The target was a bacterial DUF465 domain-containing protein, and the sequence used may represent just one domain of it. Its site was almost entirely helical, a surface where lysines and acidic residues surround a patch of leucine and valine. The binder was a 118-residue nanobody (VHH), numbered sequentially along its chain rather than by an antibody scheme. Nothing was measured in the laboratory: all structures and binding effects are computational predictions.

Target sequence: MSQYDELKAELIATDDEFRRLFEEHQASERRLEEINQKSLLSQEDEAEEKKIKLHKLVLKDRMEGILRAHRESRVSA

Starting nanobody: QVQLVETGGGLVQPGGSLKLSCAASGSSFIDYIMGWYRQAPGKQRELVATMVDDDLIYSEDSVKGRFTISRDNAKNTVYLQMNSLKPEDTAVYYCNALPLRGSDAQYWGQGTQVTVSS

In silico complex, binder last:
């Protein structure tokens, strides 16, 4: 288990904003997987896929920012 | 698979405007979520704006109302119109492409410097 994985688990447990972002990211991944398992995608499915992938990108960027800020705080302490 | 080249950076006074361009080659442009990131000196790279199409756009709160992302699929080019520039907008701006399907691997340009200084 990496030090990144340990910090991520700690933030999920202790930081309400990080936990909310993580839960939304996990929900987005599950929905995307459901769409990708379909044998035939409608136009509505393709539109939802695009929306989910954009949302996932934004969530990832926000979580990475929090992780780096927290890691930098620990190093200086 | 896709190559990205940014242009349009430069030195501008506070309150000024710049338009960045990013030309993509090597693949069909419509298969990608296109975006702009920036990295200020001593800071982490951050998302500025990203888009799938004209109806599905995200912009960071600090640039909303000032920066507009757009794309021209016929020219395989994404733009960032930057208005009301502030010193805190000073950064290297990077073009980014994320495939809509398949890989989660992102593609990056070389970056273009934007400096806002009086």
């Amino acid at each position: 288990m990496s030090q990144y994985d340990e910090l991520k688990a700690e933030l999920i447990a202790t930081d309400d904003e990080f936990r909310r972002l993580f839960e939304e990211h996990q929900a987005s991944e599950r929905r995307l997987e459901e769409i990708n398992q379909k044998s035939l995608l409608s136009q509505e499915d393709e539109a939802e896929e695009k929306k989910i992938k954009l949302h996932k990108l934004v969530l990832k960027d926000r979580m990475e920012g929090i992780l780096r800020a927290h890691r930098e705080s620990r190093v200086s302490a | 698979q896709v190559q990205l080249v940014e242009t349009g950076g430069g030195l501008v006074q506070p309150g000024g405007s710049l338009k960045l361009s990013c030309a993509a080659s090597g693949s069909s442009f419509i298969d990608y979520i296109m975006g702009w990131y920036r990295q200020a000196p001593g800071k982490q790279r951050e998302l500025v704006a990203t888009m799938v199409d004209d109806d599905l756009i995200y912009s960071e709160d600090s640039v909303k109302g000032r920066f507009t992302i757009s794309r021209d699929n016929a020219k395989n080019t994404v733009y960032l119109q930057m208005n009301s520039l502030k010193p805190e907008d000073t950064a290297v701006y990077y073009c980014n492409a994320l495939p809509l399907r398949g890989s989660d691997a992102q593609y990056w340009g070389q970056g273009t410097q934007v400096t806002v200084s009086s």

In the starting model, the nanobody's CDR1, CDR2 and nearby framework lay over the target's Leu54 and Val58, while CDR3 reached Lys53, Lys56 and Leu57. Each design was made from the best so far, called the working design, and compared with it.

## Design 1: D53S/I57Y

Both swaps were in CDR2, where Asp53 had no lasting contact with the target and Ile57 only grazed the target's Leu54. The pair was predicted to be neutral and was not kept. Ser53 remained out of contact and Tyr57 just brushed Leu54, so these positions probably lay too far toward the edge to matter much.

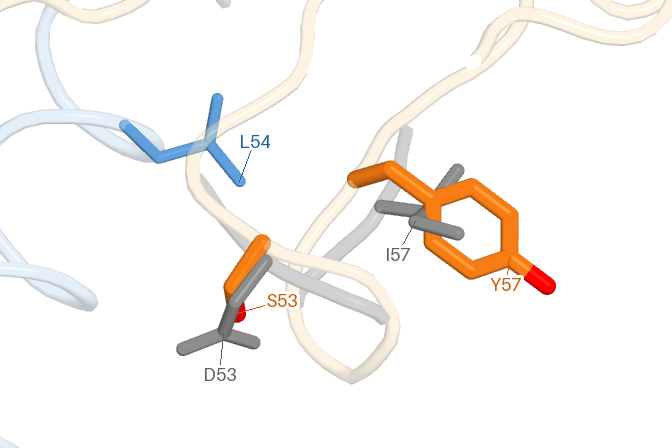
I57Y and D53S are shown with the target's Leu54, with old side chains in gray, new ones in orange and target residues in blue. Only one of the repeated predictions is pictured each time, with dashes for its possible hydrogen bonds; the text counts only contacts that most of the models share.

## Design 2: L56E/L100E

Leu56 in CDR2 rested against the target's Lys50, Lys51 and Leu54, and the backbone of Leu100 in CDR3 hydrogen-bonded to the target's Lys53. Predicted affinity decreased, and the starting nanobody remained the working design. No reliable binding pose emerged. Glutamate might seem a natural partner for lysines, but their long carbon stems also offer nonpolar packing, which either swap may have sacrificed.

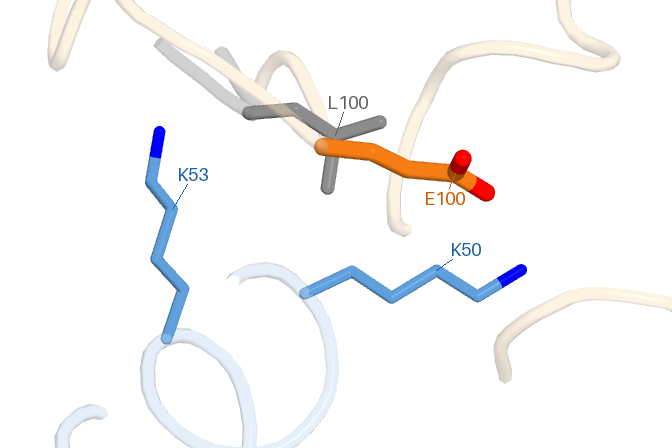
L100E is shown with the target's Lys50 and Lys53.

## Design 3: P99Y/D104Y

In CDR3, Pro99 made a backbone hydrogen bond to the target's Lys53, and Asp104 formed salt bridges with Lys53 and Lys56. The predicted effect was negative, so the swaps were dropped. Tyr99 preserved the backbone bond, but Tyr104 hardly reached either lysine. Losing the charge pairing was the likeliest cause, although a cost from Tyr99 could not be excluded.

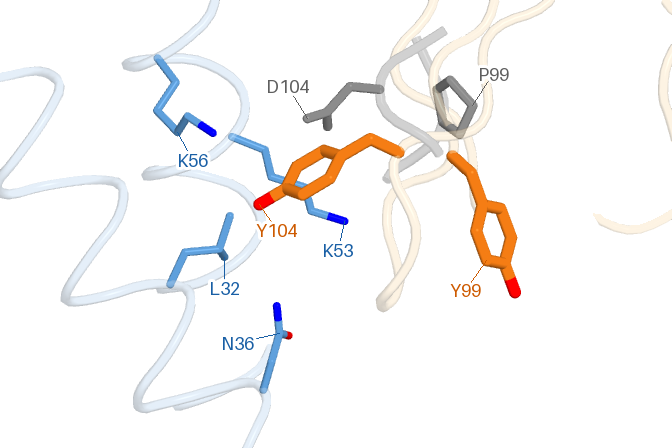
D104Y and P99Y are shown with the target's Leu32, Asn36, Lys53 and Lys56.

## Design 4: L98I

Leu98 in CDR3 sat against the target's Leu57. Exchanging it for isoleucine was predicted to be harmless but brought no gain, and leucine stayed. Ile98 made the same contact, suggesting that either branching pattern could supply the nonpolar surface.

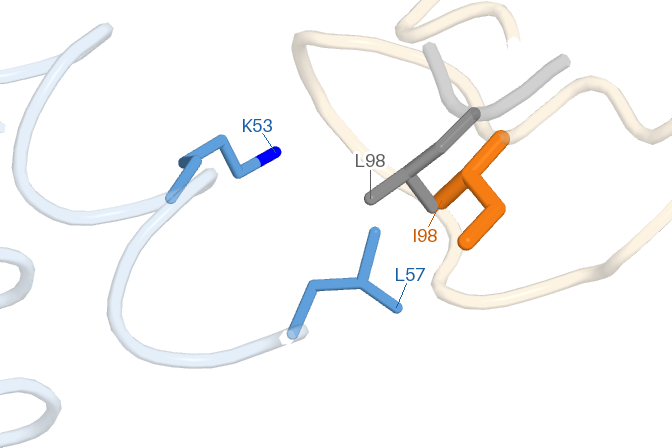
L98I is shown with the target's Lys53 and Leu57.

## Design 5: L56M/R101W

The binder's Leu56 covered the target's Lys50, Lys51 and Leu54, while Arg101 in CDR3 made only glancing contact with the target's Glu49 and Lys53. The result was a predicted loss, and neither swap was retained. The complex could not be modelled with confidence. Methionine's flexibility or tryptophan's bulk and lack of charge might have been responsible, but the two could not be separated.

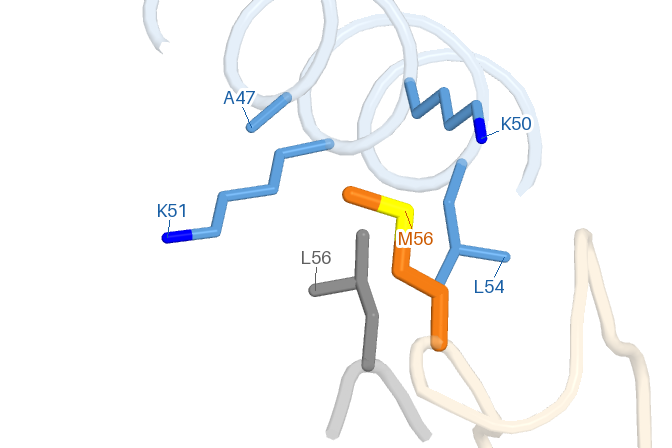
L56M is shown with the target's Ala47, Lys50, Lys51 and Leu54.

## Design 6: I33Q/D104Y

Ile33 in CDR1 nestled against the target's Lys53 and Leu54, and Asp104 paired with the target's Lys53 and Lys56. This combination was predicted to be deleterious and was set aside. It gave no dependable pose. Putting a polar amide on a nonpolar contact and removing an acid from beside lysines were both plausible costs.

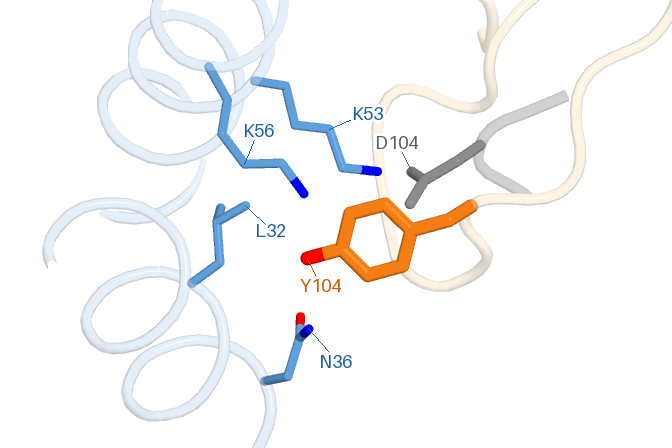
D104Y is shown with the target's Leu32, Asn36, Lys53 and Lys56.

## Design 7: Y58P

Tyr58 in CDR2 lay against the target's Val58 and hydrogen-bonded to Arg62. Predicted affinity decreased sharply with proline, so tyrosine stayed. The nanobody no longer had a well-defined placement. Proline lacks tyrosine's reach and broad ring, and it may also have distorted the local backbone.

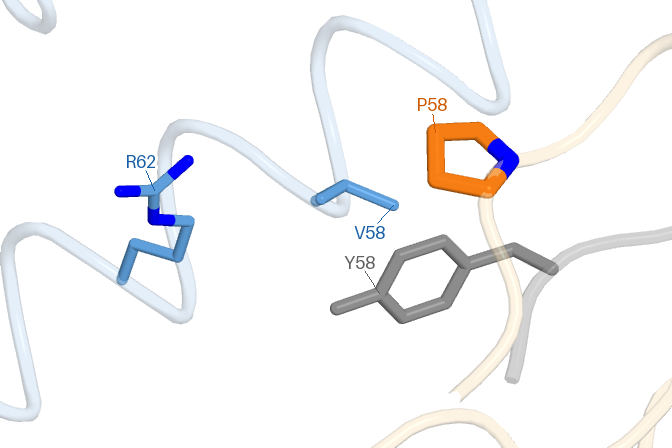
Y58P is shown with the target's Val58 and Arg62.

## Design 8: L56R/D104T

These swaps replaced Leu56, which leaned on the target's Lys50, Lys51 and Leu54, and Asp104, the partner of the target's Lys53 and Lys56. A large predicted loss ruled the pair out. With no trustworthy pose, the explanation rested on chemistry: one swap added positive charge and the other removed negative charge, both opposite a lysine-rich surface.

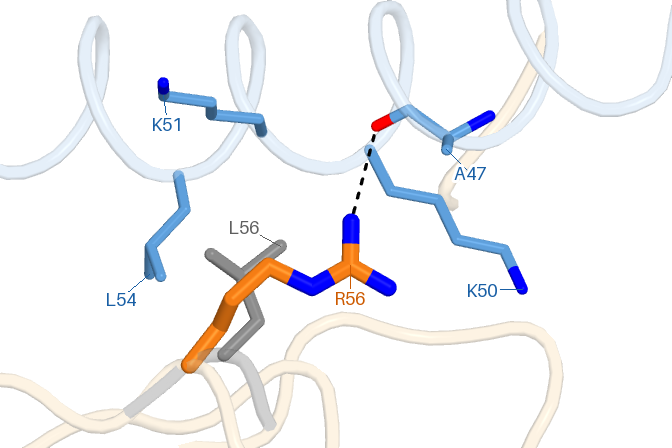
L56R is shown with the target's Ala47, Lys50, Lys51 and Leu54.

## Design 9: Q106E

Gln106 in CDR3 only skimmed the target's Leu57. Glutamate was predicted to be neutral and was not adopted. Glu106 did form a salt bridge with the target's Lys60, and the binder's Ile33 picked up contact with Leu57. These additions did not explain the flat outcome, though an exposed ion pair often barely repays the cost of shedding water.

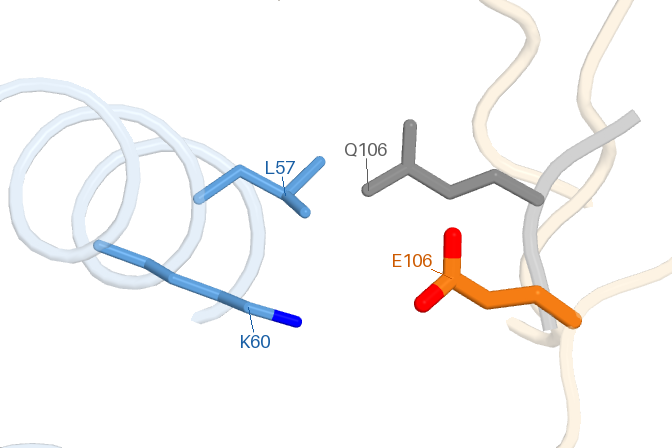
Q106E is shown with the target's Leu57 and Lys60.

## Design 10: L100D/Q106N

Leu100 bonded through its backbone to the target's Lys53, and Gln106 sat at the fringe of the target's Leu57. The swaps were predicted to be harmful, leaving the working design unchanged. The pose was too uncertain to read. As in design 2, an acid at position 100 accompanied a loss, hinting at a preference for nonpolar side chains, but again a second swap was present.

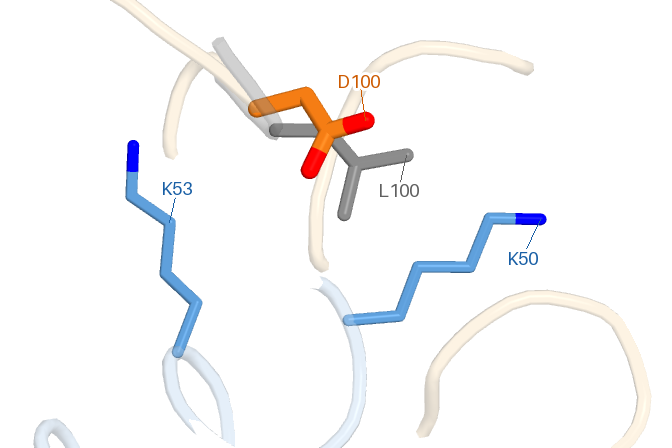
L100D is shown with the target's Lys50 and Lys53, with the variant laid onto the earlier design's pose.

## Design 11: I33Q/Y58L

The binder's Ile33 touched the target's Lys53 and Leu54, while Tyr58 met the target's Val58 and Arg62. The predicted effect was strongly negative, and both swaps were discarded. No convincing complex was obtained. Together they probably thinned the cover over the target's nonpolar patch, though each one's share was unknown.

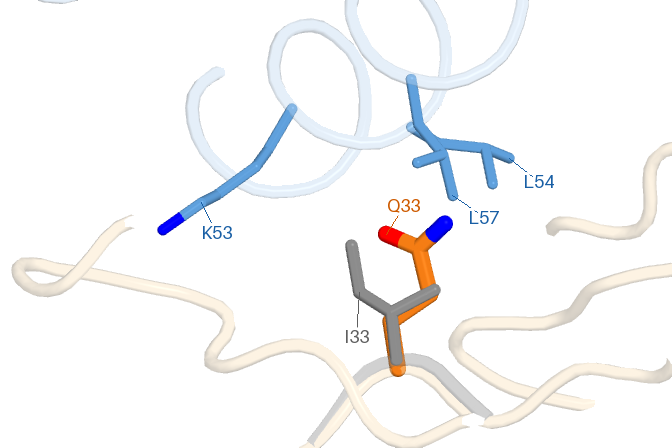
I33Q is shown with the target's Lys53, Leu54 and Leu57, with the variant laid onto the earlier design's pose.

## Design 12: T50E

Thr50 in CDR2 rested on the target's Leu54 and Leu57. With glutamate there, predicted affinity decreased, and the swap was rejected. Glu50 still touched both leucines, so the problem was probably chemical: a carboxylate pressed against hydrocarbon loses water without gaining a charged partner.

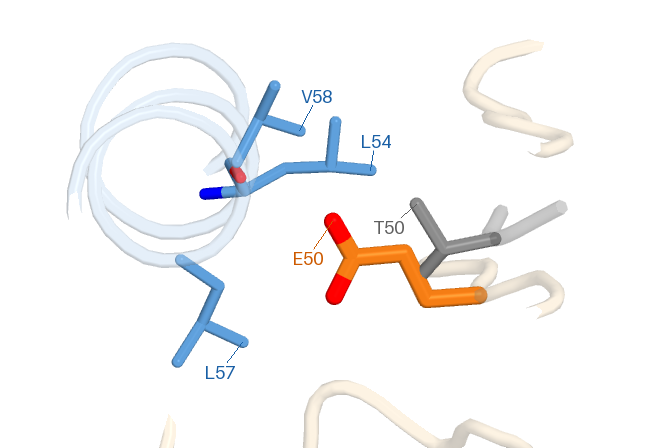
T50E is shown with the target's Leu54, Leu57 and Val58.

## Design 13: V52Q

Val52 in CDR2 lay along the target's Lys50. Glutamine was predicted to be deleterious, and valine remained. The model gave no reliable placement, but a compact nonpolar side chain may have fitted the lysine's stem better than a longer, polar one.

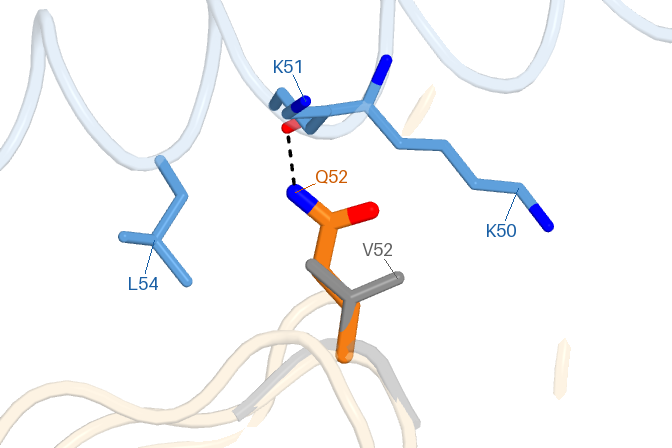
V52Q is shown with the target's Lys50, Lys51 and Leu54.

## Design 14: L100I

Leu100 engaged the target through its backbone hydrogen bond to Lys53. Isoleucine was predicted to be beneficial, and this variant became the working design. Ile100 settled against the target's Glu49 and Lys50, and the binder's Ser103 gained a backbone hydrogen bond to Lys53, although its Leu56 lost contact with the target's Leu54. Branching closer to the backbone may have seated CDR3 better while keeping the side chain nonpolar.

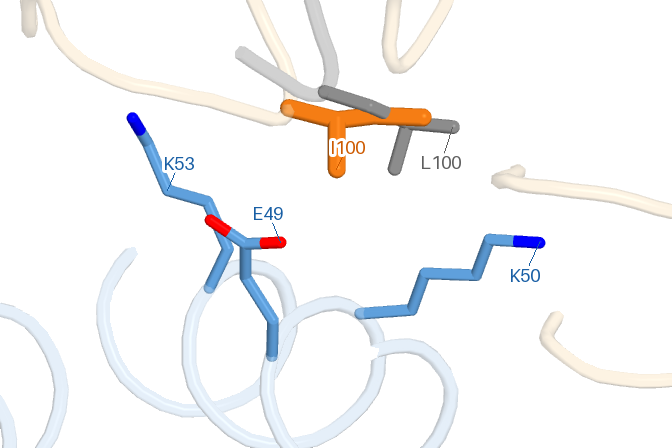
L100I is shown with the target's Glu49, Lys50 and Lys53.

## Design 15: I30S

Ile30 in CDR1 made no persistent contact with the target. Serine left predicted affinity essentially unchanged and was not carried forward. Ser30 was equally uninvolved, consistent with a position outside the interface.

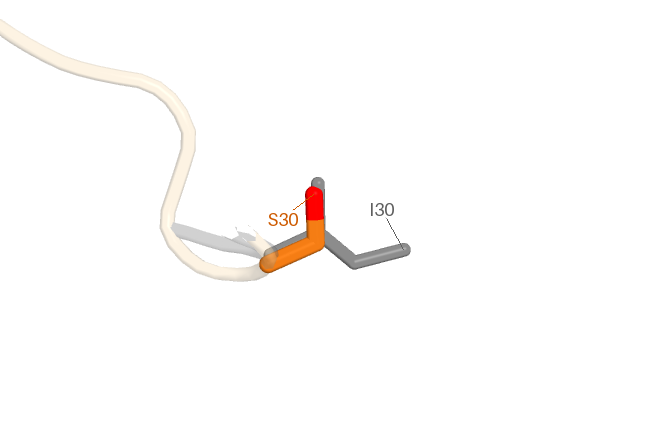
I30S is shown, with no target residue close enough to be drawn.

## Design 16: R101L

In the working design, Arg101 now lay against the target's Leu41 and Glu49 and formed a salt bridge with Glu49. Leucine was predicted to be very harmful, so arginine was retained. Leu101 still touched Glu49 but lost the salt bridge and the Leu41 contact. Elsewhere in the binder, Ile100 gained a backbone hydrogen bond to the target's Lys53, and Ile33 came away from Leu54. Arginine's charge and reach probably both mattered, which would also fit the predicted loss in design 5.

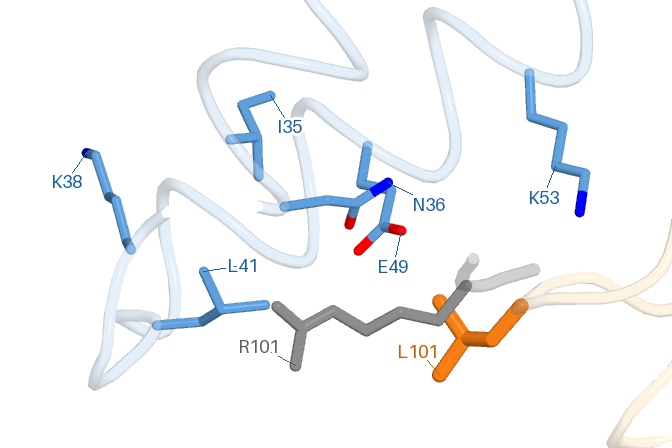
R101L is shown with nearby target residues, including Leu41, Glu49 and Lys53.

## Design 17: T50M/P99Q

The binder's Thr50 contacted the target's Leu54 and Leu57, and Pro99 made a backbone hydrogen bond to the target's Lys53. Predicted affinity increased, and both swaps joined L100I in the working design.

Met50 and Gln99 kept those same contacts. The binder's Leu47 gained packing against the target's Leu57 and Val58, and its Leu56 returned to Leu54. Arg101 lost its packing against the target's Glu49, while Asp104 moved clear of the like-charged Glu29 on the target. Methionine plausibly filled the nonpolar patch better than threonine, without the charge penalty suspected for glutamate. Replacing proline may also have let CDR3 adjust, so neither swap could take sole credit.

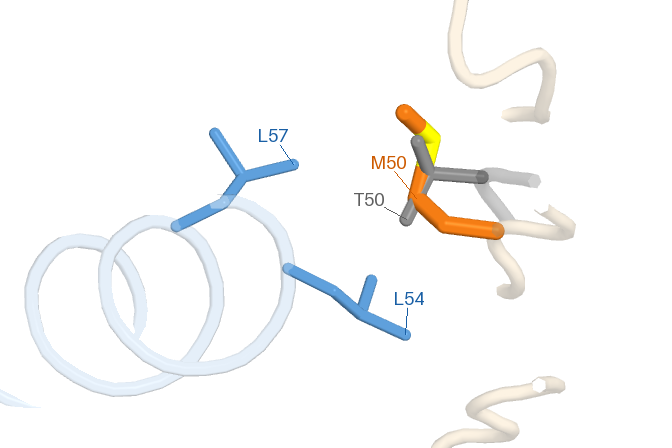
T50M is shown with the target's Leu54 and Leu57.

## Design 18: Y58W

By this point the binder's Tyr58 lay across the target's Leu54 and Val58. The predicted effect of tryptophan was negative, and tyrosine was kept. Trp58 touched the same residues, but the binder's Leu47 lost contact with the target's Leu57. The larger ring may have disturbed neighboring packing. Taken with the proline and leucine variants, this suggested that tyrosine's size and shape suited the position.

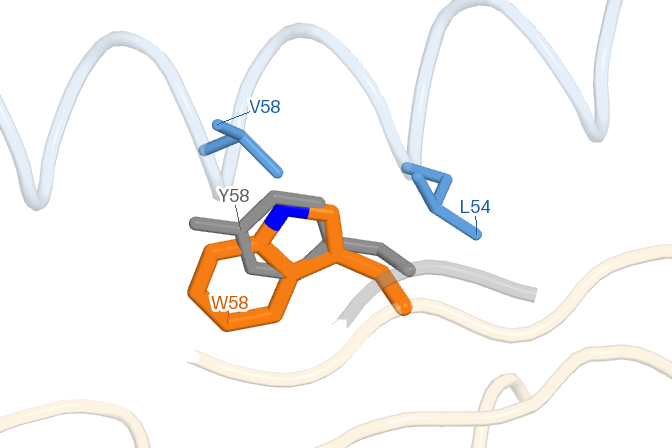
Y58W is shown with the target's Leu54 and Val58.

## Design 19: Q99W/I100Q

Gln99 and Ile100 both made backbone hydrogen bonds to the target's Lys53, and Ile100 also pressed against Glu49 and Lys50. The pair produced a large predicted loss and was not kept. Trp99 preserved its backbone bond, whereas Gln100 retained only the Lys50 contact. That fitted a nonpolar preference at position 100, although tryptophan's bulk could have contributed too.

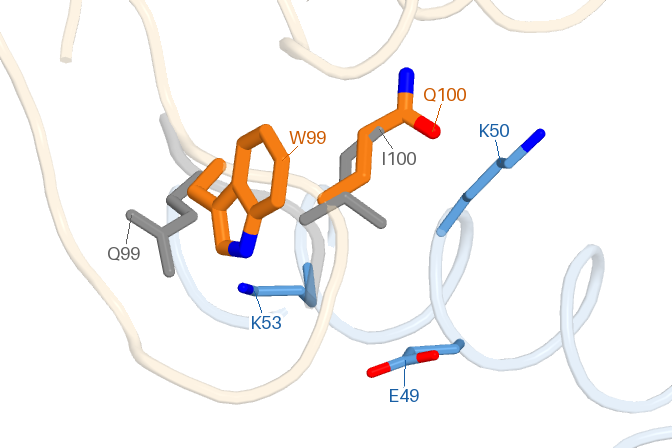
I100Q and Q99W are shown with the target's Glu49, Lys50 and Lys53.

## The final design

Design 17 was the best overall, carrying T50M/P99Q/L100I. It showed a large predicted gain over the starting nanobody, with moderate confidence in the modelled interface.

Final nanobody: QVQLVETGGGLVQPGGSLKLSCAASGSSFIDYIMGWYRQAPGKQRELVAMMVDDDLIYSEDSVKGRFTISRDNAKNTVYLQMNSLKPEDTAVYYCNALQIRGSDAQYWGQGTQVTVSS

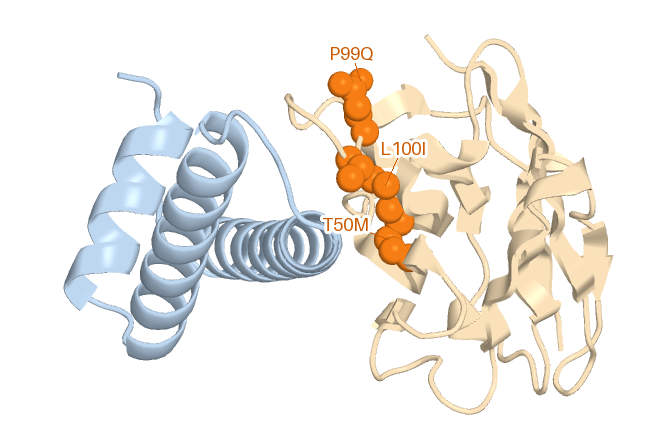
The whole final complex is shown with the target in pale blue, the binder in pale orange and the side chains that differ from the start as orange spheres.

## What the target wants from a binder

The predictions favored nonpolar cover for the target's Leu54, Leu57 and Val58, supplied by the binder's Ile33, Leu47, Met50, Leu56 and Tyr58. Tyrosine was the best residue tried at 58, and methionine at 50 belonged to a beneficial pair. Even the target's lysines served as packing surfaces, with Val52, Leu56 and Ile100 against Lys50, and Leu98 against Lys53. Isoleucine was preferred to leucine at 100, while either served at 98.

Charge was favored at specific places: the binder's Arg101 paired with the target's Glu46 and Glu49, and its Asp104 with Lys53 and Lys56. Support for Asp104 came only from double swaps. The target's Lys53 also bonded to the CDR3 backbone at 99, 100 and 103, so loop shape probably mattered as well. At the far end, the framework's Gly42 and Gln44 met the target's Arg68, and Leu47 met Asp61, though none of these was varied.

The predictions argued against an acid at binder position 50, glutamine at 52, proline or tryptophan at 58, and trading Arg101 for leucine. Less directly, because those swaps came in pairs, they disfavored polar or charged residues at 33 and 100, replacing Leu56 or Asp104, and large aromatics at 99. The swaps tried at 30, 53 and 57 made little predicted difference, as did a new salt bridge from position 106.